# An antibody Fv against XerD

The target is XerD from Alphaproteobacteria, a site-specific DNA recombinase; the sequence used here may cover just one domain.

Target sequence: MATLPIDRPVSPLRQRMIDDMTMRAMRSRTQHDYVRHVRAFAAFLRRSPDTATAEDVRRFQLHQREHGVGESVINGSVSALRFLFDVTLERPDLSRRPVLAHRPRSCLTY

Starting Fv: VH: QVQLKESGPGLVAPSQSLSITCTVSGFSLTNYAVHWVRQPPGKGLEWLGVIRRRGTAYYNSALMSRLSINRDNSKSQVFLKLNSLQTDDTAIYYCARESLKGIYVFDYWGQGTLVTVSA VL: DIQMTQSPASLSASVGETVTITCRASENIDKYLAWYQHKQGKSPQLLVYNADNLAEGVPSRFSGSGSGTQFSLKINSLQPEDFGSYYCQHHQSSPLTFGGGTKLEIK

Here is the predicted structure of the unmutated complex.
Amino acid sequence: MATLPIDRPVSPLRQRMIDDMTMRAMRSRTQHDYVRHVRAFAAFLRRSPDTATAEDVRRFQLHQREHGVGESVINGSVSALRFLFDVTLERPDLSRRPVLAHRPRSCLTY
Amino acid sequence: QVQLKESGPGLVAPSQSLSITCTVSGFSLTNYAVHWVRQPPGKGLEWLGVIRRRGTAYYNSALMSRLSINRDNSKSQVFLKLNSLQTDDTAIYYCARESLKGIYVFDYWGQGTLVTVSA
Amino acid sequence: DIQMTQSPASLSASVGETVTITCRASENIDKYLAWYQHKQGKSPQLLVYNADNLAEGVPSRFSGSGSGTQFSLKINSLQPEDFGSYYCQHHQSSPLTFGGGTKLEIK
């Protein structure tokens, strides 16, 4: 399937994140997934993610849960946001703020 | 008051190495990325590279085999080293601070220092 | 690499006139364009970023516009201190590239 071209280039922040991921030899599928999650976060903020606060991250994750976002998607976004804050933005104060969703536990065997 | 000032050797022979120091004041290198840009005589500006606020350096691919950028945060200094000099490395060399309001946007520049590479 | 083509290369104008400098990118850079003023013997100064955001301390007679591949810097009511060179720079991606410059001379 041909990917539909986006007429607009990615933002400079997103391009910097892509460069960071490429330098770390991350696979293109993982890079695509991280970019998708960061786009969702930016859409939530309605401003550049480099202006994010700890409260913004908390509100984003609450928003995900309130809109029925699945746990695997939430956990993917945690990985993407931790990379964005720690590696690309160099904001370690924020990199620990995204919280993993717990997984449903299967029945315990006796 | 934010200031950047470049200090370089002036004249350097071909095949040798160039070392330029950018001394900054009014901000911390741990909070801002610093870029290097040069301008050959009569030509346009060329971006060389950046050292980001946690110390990771990135380079223009055209020069990355010869170029290194390092820093000493305690001295508020950023260092540019360019090896294997050629006469076309003659230029005014600038350091510039990346704005927090826009990635790859330079809000403060040094005055520049001329480096001439000549036999 | 993204090439930036700037025009005119030189421009003469009188105090009080309005001038426009243009910059073309070889590919779509959205709004990620900055303008700098560089007077001989001085440090370059940021005028505009993100195509139309005026940098702090820059007089309101300066304005930027454009998106995609075509951009302009406009200087209304030209003042004597406005002479010098002007450069556009894309800030879309690495490597960063600059226009060839416009030398603005006051008649």

The site combines a loop (P9 to S11), the helix that follows it (P12 to M23), and a second patch running from D86 to E90. Antibody residues are numbered sequentially along each chain, not by an antibody scheme. All structures and effects on binding are computed, reflecting how a structure prediction model judges the interface, and none is measured. Each variant is built on the best design so far, the template.

## CDR-H2 and its neighbours across the site

Introduced into the starting design, heavy-chain R53K and light-chain Q92I improve predicted binding. In CDR-H2, the lysine still packs against the target's E90 but loses arginine's hydrogen bond to the L89 backbone. In CDR-L3, the isoleucine trades a hydrogen bond to the target's V10 backbone for packing on V10 and keeps P9, a plausible match for that nonpolar stretch. Heavy-chain Y104 also eases off the target's R16. Either edit could be responsible, and both enter the template.

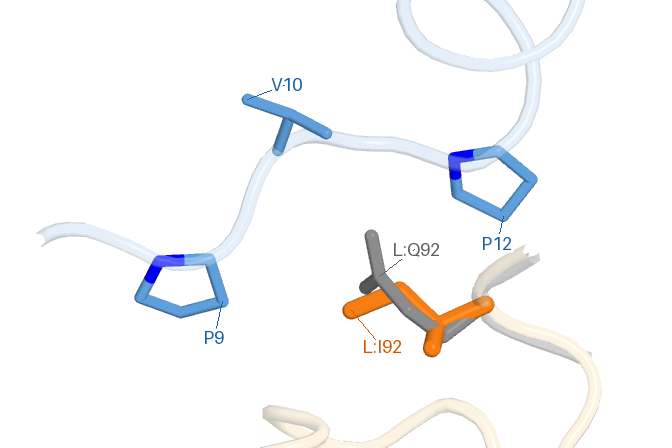
Light-chain Q92I beside target P9, V10 and P12, with the old side chain gray, the new one orange and target residues blue. Throughout, dashed lines are the polar contacts of just the one model drawn; some don't hold up in repeat predictions, and the text doesn't count them.

With heavy-chain R52Y and Y104F, the Fv is likely a far looser binder than the template. Heavy-chain R52 lies against the target's R16, despite their like charge, and starts out with salt bridges to D20 and E90 and hydrogen bonds to the V87 and T88 backbone. Heavy-chain Y104 only grazes the target. The variant has no reliable pose, but losing the arginine's network is the more obvious suspect.

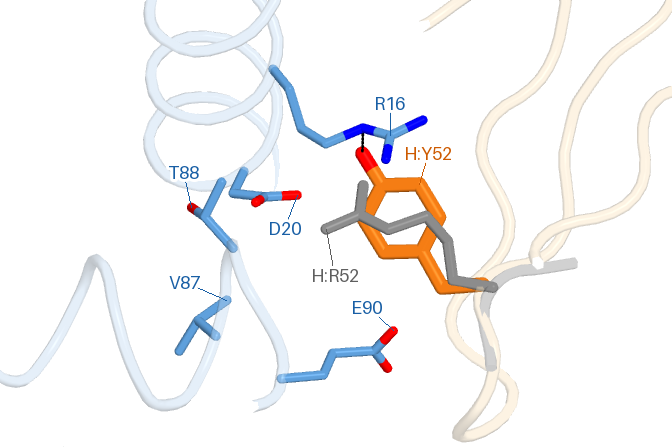
Heavy-chain R52Y with target R16, D20, V87, T88 and E90.

For heavy-chain K53A and Y104R, predicted affinity falls sharply, and the model cannot place the Fv with confidence. Alanine removes most of the side chain that rests on the target's E90, while the arginine in CDR-H3 brings positive charge near the target's R16. Either could be costly.

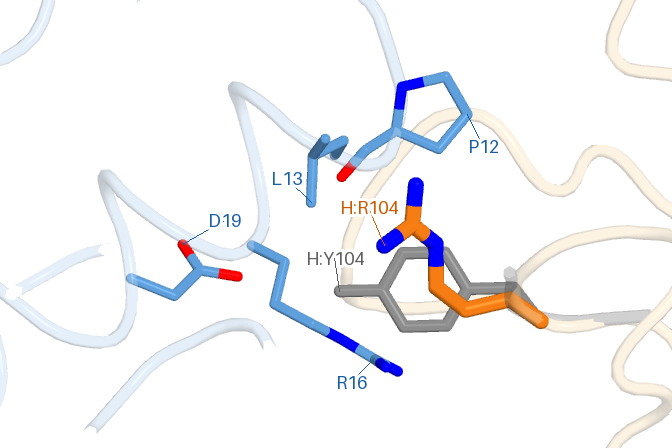
Heavy-chain Y104R laid onto the earlier design's pose, near target P12, L13, R16 and D19.

When it comes to heavy-chain K53Q and light-chain S93N, modelled binding gets worse. The glutamine still packs on the target's E90, the asparagine still packs on Q15, and light-chain D30 even regains a salt bridge to the target's R8. The contacts do not explain the decline, though removing a positive charge beside E90 may contribute.

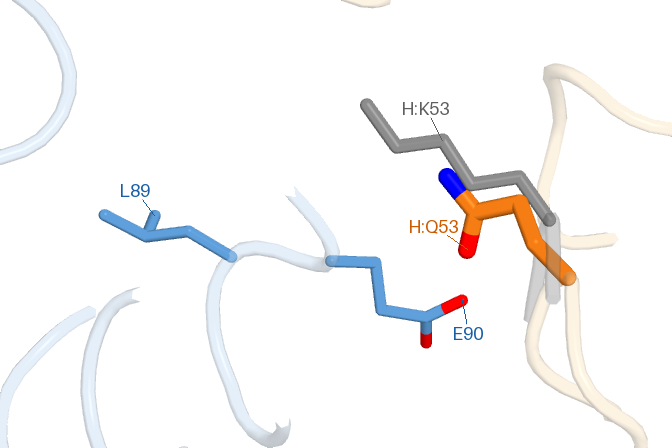
Heavy-chain K53Q beside target L89 and E90.

## CDR-L3 and the proline-bearing loop

Swapped into the template, light-chain I92L and S93A leave predicted binding about the same. Leucine keeps the target's P9 and exchanges V10 for S11 and P12, while alanine packs on Q15 as serine does. This suggests some freedom in how an aliphatic group meets the loop, and little need for the serine hydroxyl. The template stays as it is.

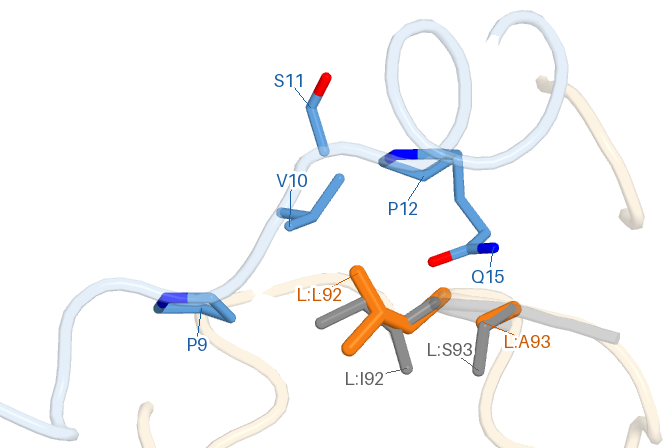
Light-chain I92L and S93A against target P9, V10, S11, P12 and Q15.

## The charged helix face and the D86 patch

The variant carrying heavy-chain Y58K and E98Q is expected to bind far more weakly. In the template, heavy-chain Y58 lies across the target's D19 and M23 and hydrogen-bonds to D20, while heavy-chain E98, in CDR-H3, forms a salt bridge with R16. Lysine lacks the flat ring and glutamine lacks the charge. With no dependable pose, the two losses cannot be separated.

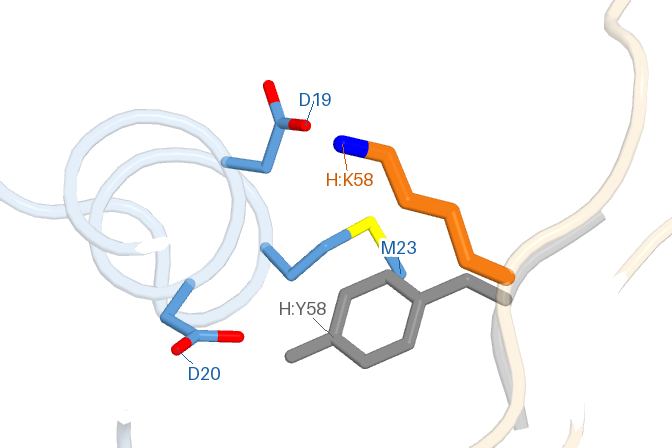
Heavy-chain Y58K laid onto the earlier design's pose, near target D19, D20 and M23.

Heavy-chain R54K with light-chain Y32I sends computed affinity steeply down. Heavy-chain R54 engages the target's D86 through a salt bridge and a hydrogen bond to its backbone, and also contacts E90. Light-chain Y32, in CDR-L1, packs on the target's P12, a familiar pairing of aromatic ring and proline. No convincing complex emerges, and this pair alone cannot show which edit is at fault.

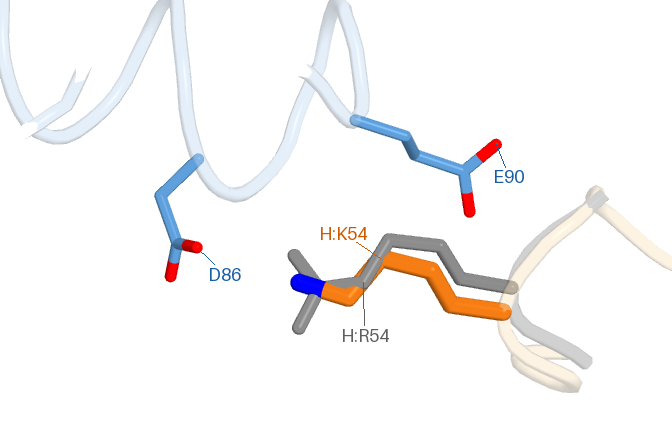
Heavy-chain R54K with target D86 and E90.

As for heavy-chain R54K with light-chain D30N, predicted binding gets better. The lysine reproduces the arginine's contacts with the target's D86 and E90. Light-chain D30 packs on the target's P9, whereas the asparagine makes no steady contact, so nothing visible accounts for the gain. Since lysine is acceptable here, light-chain Y32I becomes the likely cause of the previous variant's drop. Heavy-chain R54K and light-chain D30N both join the template.

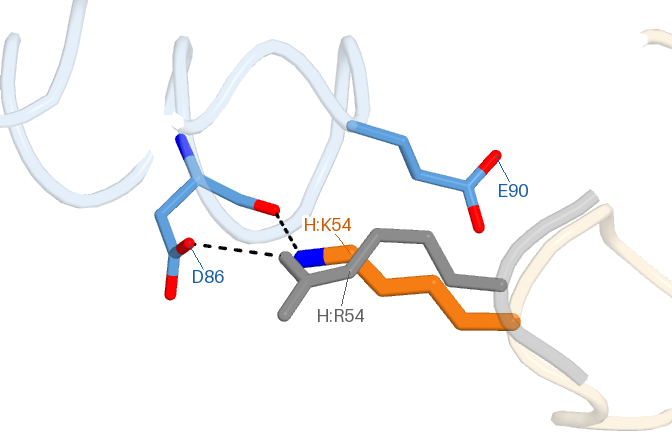
Heavy-chain R54K beside target D86 and E90.

Placed in this template, heavy-chain Y58R and Y104P severely impair predicted binding, leaving no trustworthy pose. Arginine could in principle pair with the target's D19 or D20, but it gives up tyrosine's ring against M23. Proline removes another ring, now packed on the target's P12, and may distort CDR-H3. Neither positive replacement for heavy-chain Y58 fares well, although each comes with a second edit.

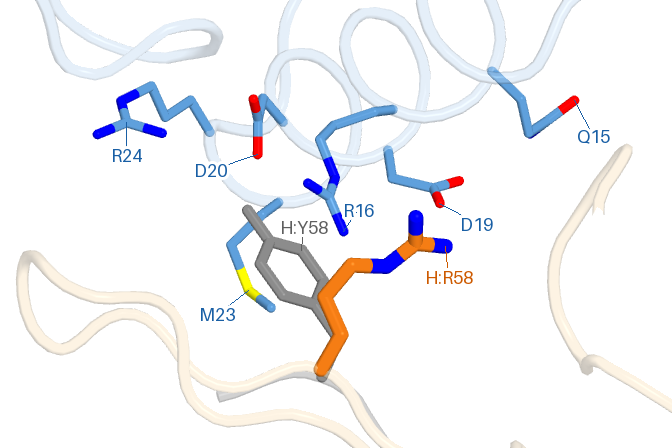
Heavy-chain Y58R laid onto the earlier design's pose, near target R16, D19, D20 and M23.

## CDR-L3 and the margins of the interface

Light-chain H91D and I92F give what is likely a much looser binder. Light-chain H91 only brushes the target's P12, and light-chain I92 now packs on V10 and S11. The variant's placement is uncertain, so any explanation is tentative: aspartate may be uncomfortable at the base of CDR-L3, or phenylalanine too bulky for the target loop.

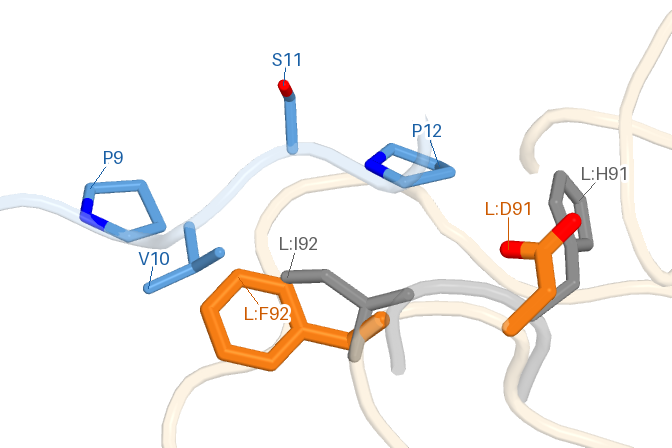
Light-chain H91D and I92F laid onto the earlier design's pose, near target P9, V10, S11 and P12.

With heavy-chain V34I and L100K, computed affinity goes up. Neither position, in CDR-H1 and CDR-H3 respectively, makes a steady target contact before or after, so the contacts offer no explanation. Isoleucine might support the loops from within, and lysine might suit solvent better than leucine, but both ideas are conjecture. The two edits are carried forward.

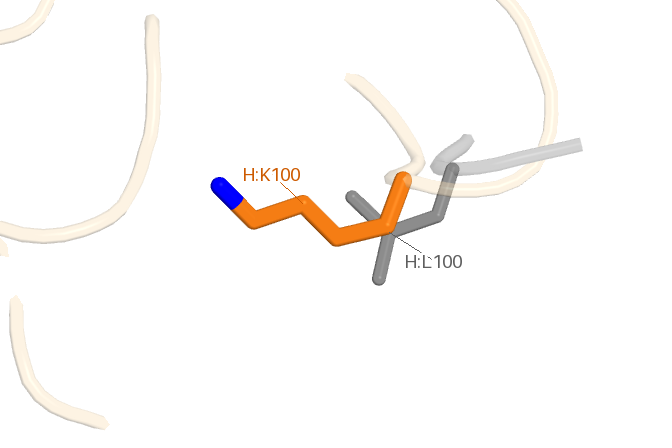
Heavy-chain L100K, with no target residue close enough to be drawn.

Turning to heavy-chain A57P and light-chain I92E, modelled binding gets worse. The proline, like the alanine, only skims the target's M23, though it could constrain the CDR-H2 backbone. The glutamate keeps the target's V10 but loses S11, and a carboxylate may be a poor substitute for nonpolar packing there.

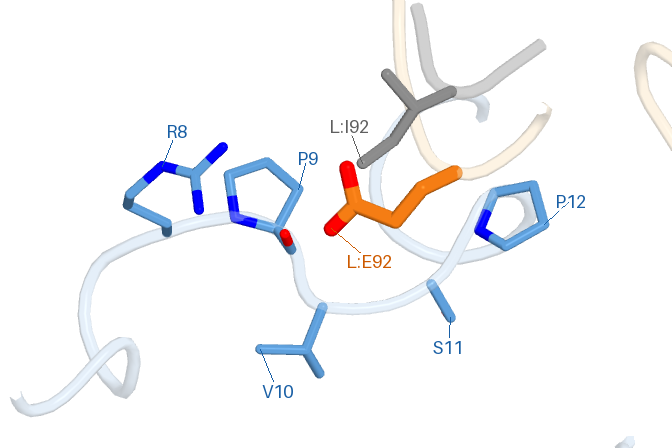
Light-chain I92E beside target P9, V10, S11 and P12.

## Around the target's R16 and P12

Brought into the template, heavy-chain R52D and light-chain I92Y greatly weaken predicted binding, and no reliable pose is found. Heavy-chain R52 here pairs with the target's D20 and hydrogen-bonds to the T88 backbone. Aspartate would relieve the like charge beside R16, but it is much shorter and puts negative charge in an acidic neighbourhood. The tyrosine again sets a large ring against the target's V10 and S11.

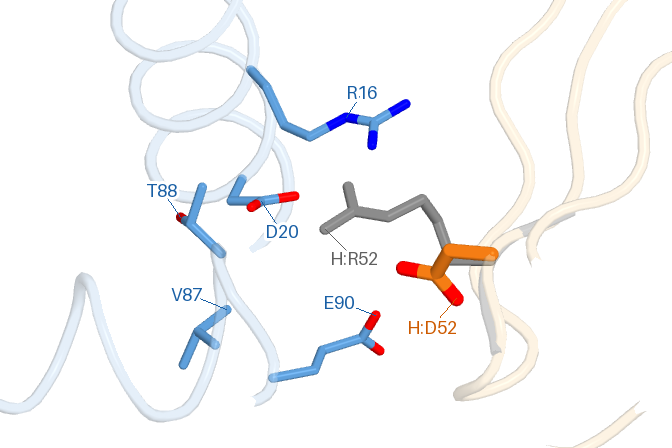
Heavy-chain R52D laid onto the earlier design's pose, near target R16, D20, V87, T88 and E90.

The heavy-chain E98M and light-chain I92M variant is predicted to be far looser than the template. The first methionine cannot form the salt bridge to the target's R16, and the second replaces a branched side chain on V10 and S11 with a more flexible one. Without a settled pose I can only infer, but the lost charge looks more serious and echoes the variant containing heavy-chain E98Q.

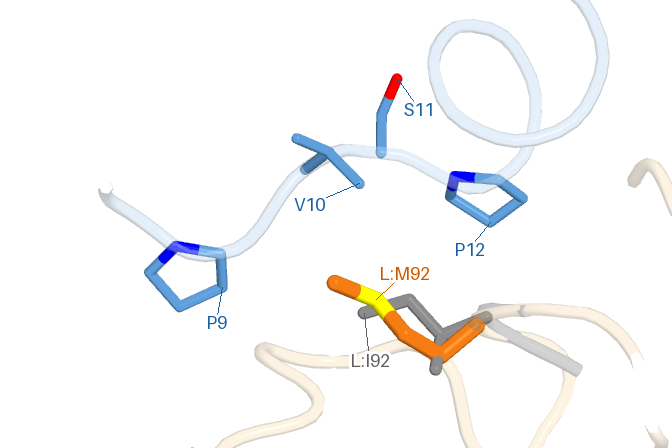
Light-chain I92M with target P9, V10, S11 and P12.

For heavy-chain I103V and Y104R, expected affinity drops a long way. Isoleucine packs on the target's P12, L13 and R16, and the shorter valine loses L13. The arginine replaces tyrosine's packing on P12 with a hydrogen bond to its backbone and a salt bridge to D19, but sits close to the like-charged R16. The new polar contacts apparently do not make up for thinner packing, repulsion, or both.

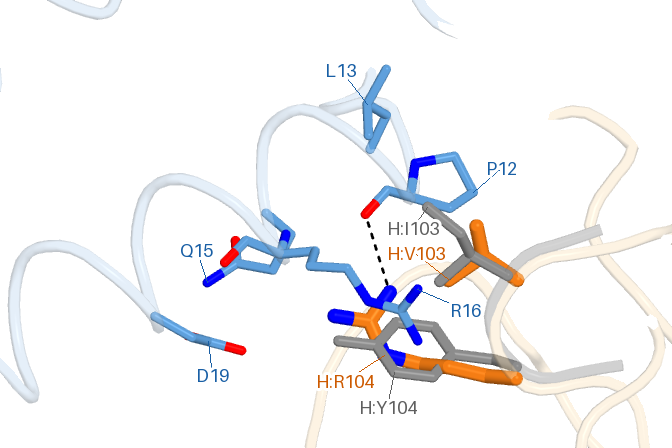
Heavy-chain I103V and Y104R against target P12, L13, Q15, R16 and D19.

In the case of light-chain I92K and S93R, predicted binding gets worse. The lysine only grazes the target's V10, S11, P12 and Q15, where isoleucine packs on the first two. The arginine retains the contact with Q15 but finds no salt bridge. Looser packing and unpartnered charge are both plausible causes.

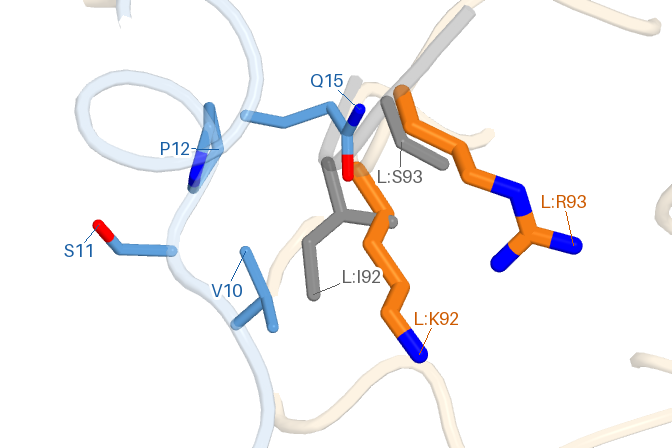
Light-chain I92K and S93R near target V10, S11, P12 and Q15.

Substituted into the template, heavy-chain R52K and E98Q badly impair modelled binding, with no credible pose. Lysine keeps the charge but may not reach both the target's D20 and the T88 backbone as arginine's broad guanidinium does. Glutamine again gives up the salt bridge to R16, so lysine cannot be blamed on its own.

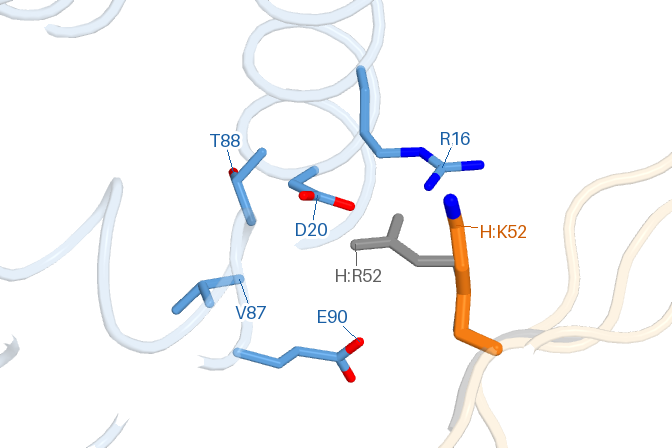
Heavy-chain R52K laid onto the earlier design's pose, near target R16, D20, V87, T88 and E90.

## What the site asks of a binder

The best design carries heavy-chain V34I, R53K, R54K and L100K with light-chain D30N and Q92I. It is predicted to bind far better than the start, although confidence in its interface is only moderate.

Final Fv: VH: QVQLKESGPGLVAPSQSLSITCTVSGFSLTNYAIHWVRQPPGKGLEWLGVIRKKGTAYYNSALMSRLSINRDNSKSQVFLKLNSLQTDDTAIYYCARESKKGIYVFDYWGQGTLVTVSA VL: DIQMTQSPASLSASVGETVTITCRASENINKYLAWYQHKQGKSPQLLVYNADNLAEGVPSRFSGSGSGTQFSLKINSLQPEDFGSYYCQHHISSPLTFGGGTKLEIK

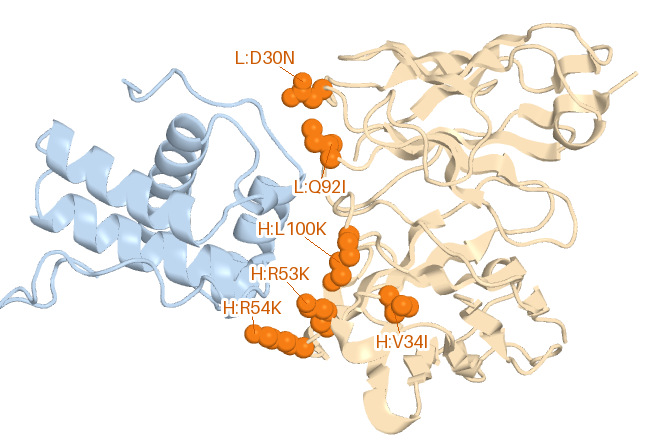
The whole final complex, with the target pale blue, the Fv pale orange and side chains that differ from the start as orange spheres.

Because the edits come in pairs, individual preferences are inferences. The predictions favor a basic CDR-H2 facing the target's acids: arginine at heavy-chain 52 for D20 and the T88 backbone, and lysines at heavy-chain 53 and 54 for E90 and D86. They favor glutamate at heavy-chain 98 opposite the target's R16, and tyrosine at heavy-chain 58 across D19, D20 and M23. Every variant that replaces heavy-chain R52, Y58 or E98 is predicted to bind far worse.

Around the target's V10 to L13, the predictions favor nonpolar packing: isoleucine at heavy-chain 103, tyrosines at heavy-chain 104 and light-chain 32 against P12, and isoleucine or leucine at light-chain 92, with serine or alanine at light-chain 93 beside Q15. They argue against neutralizing R16's partner, adding positive charge at heavy-chain 104, or putting charged or aromatic side chains at light-chain 92.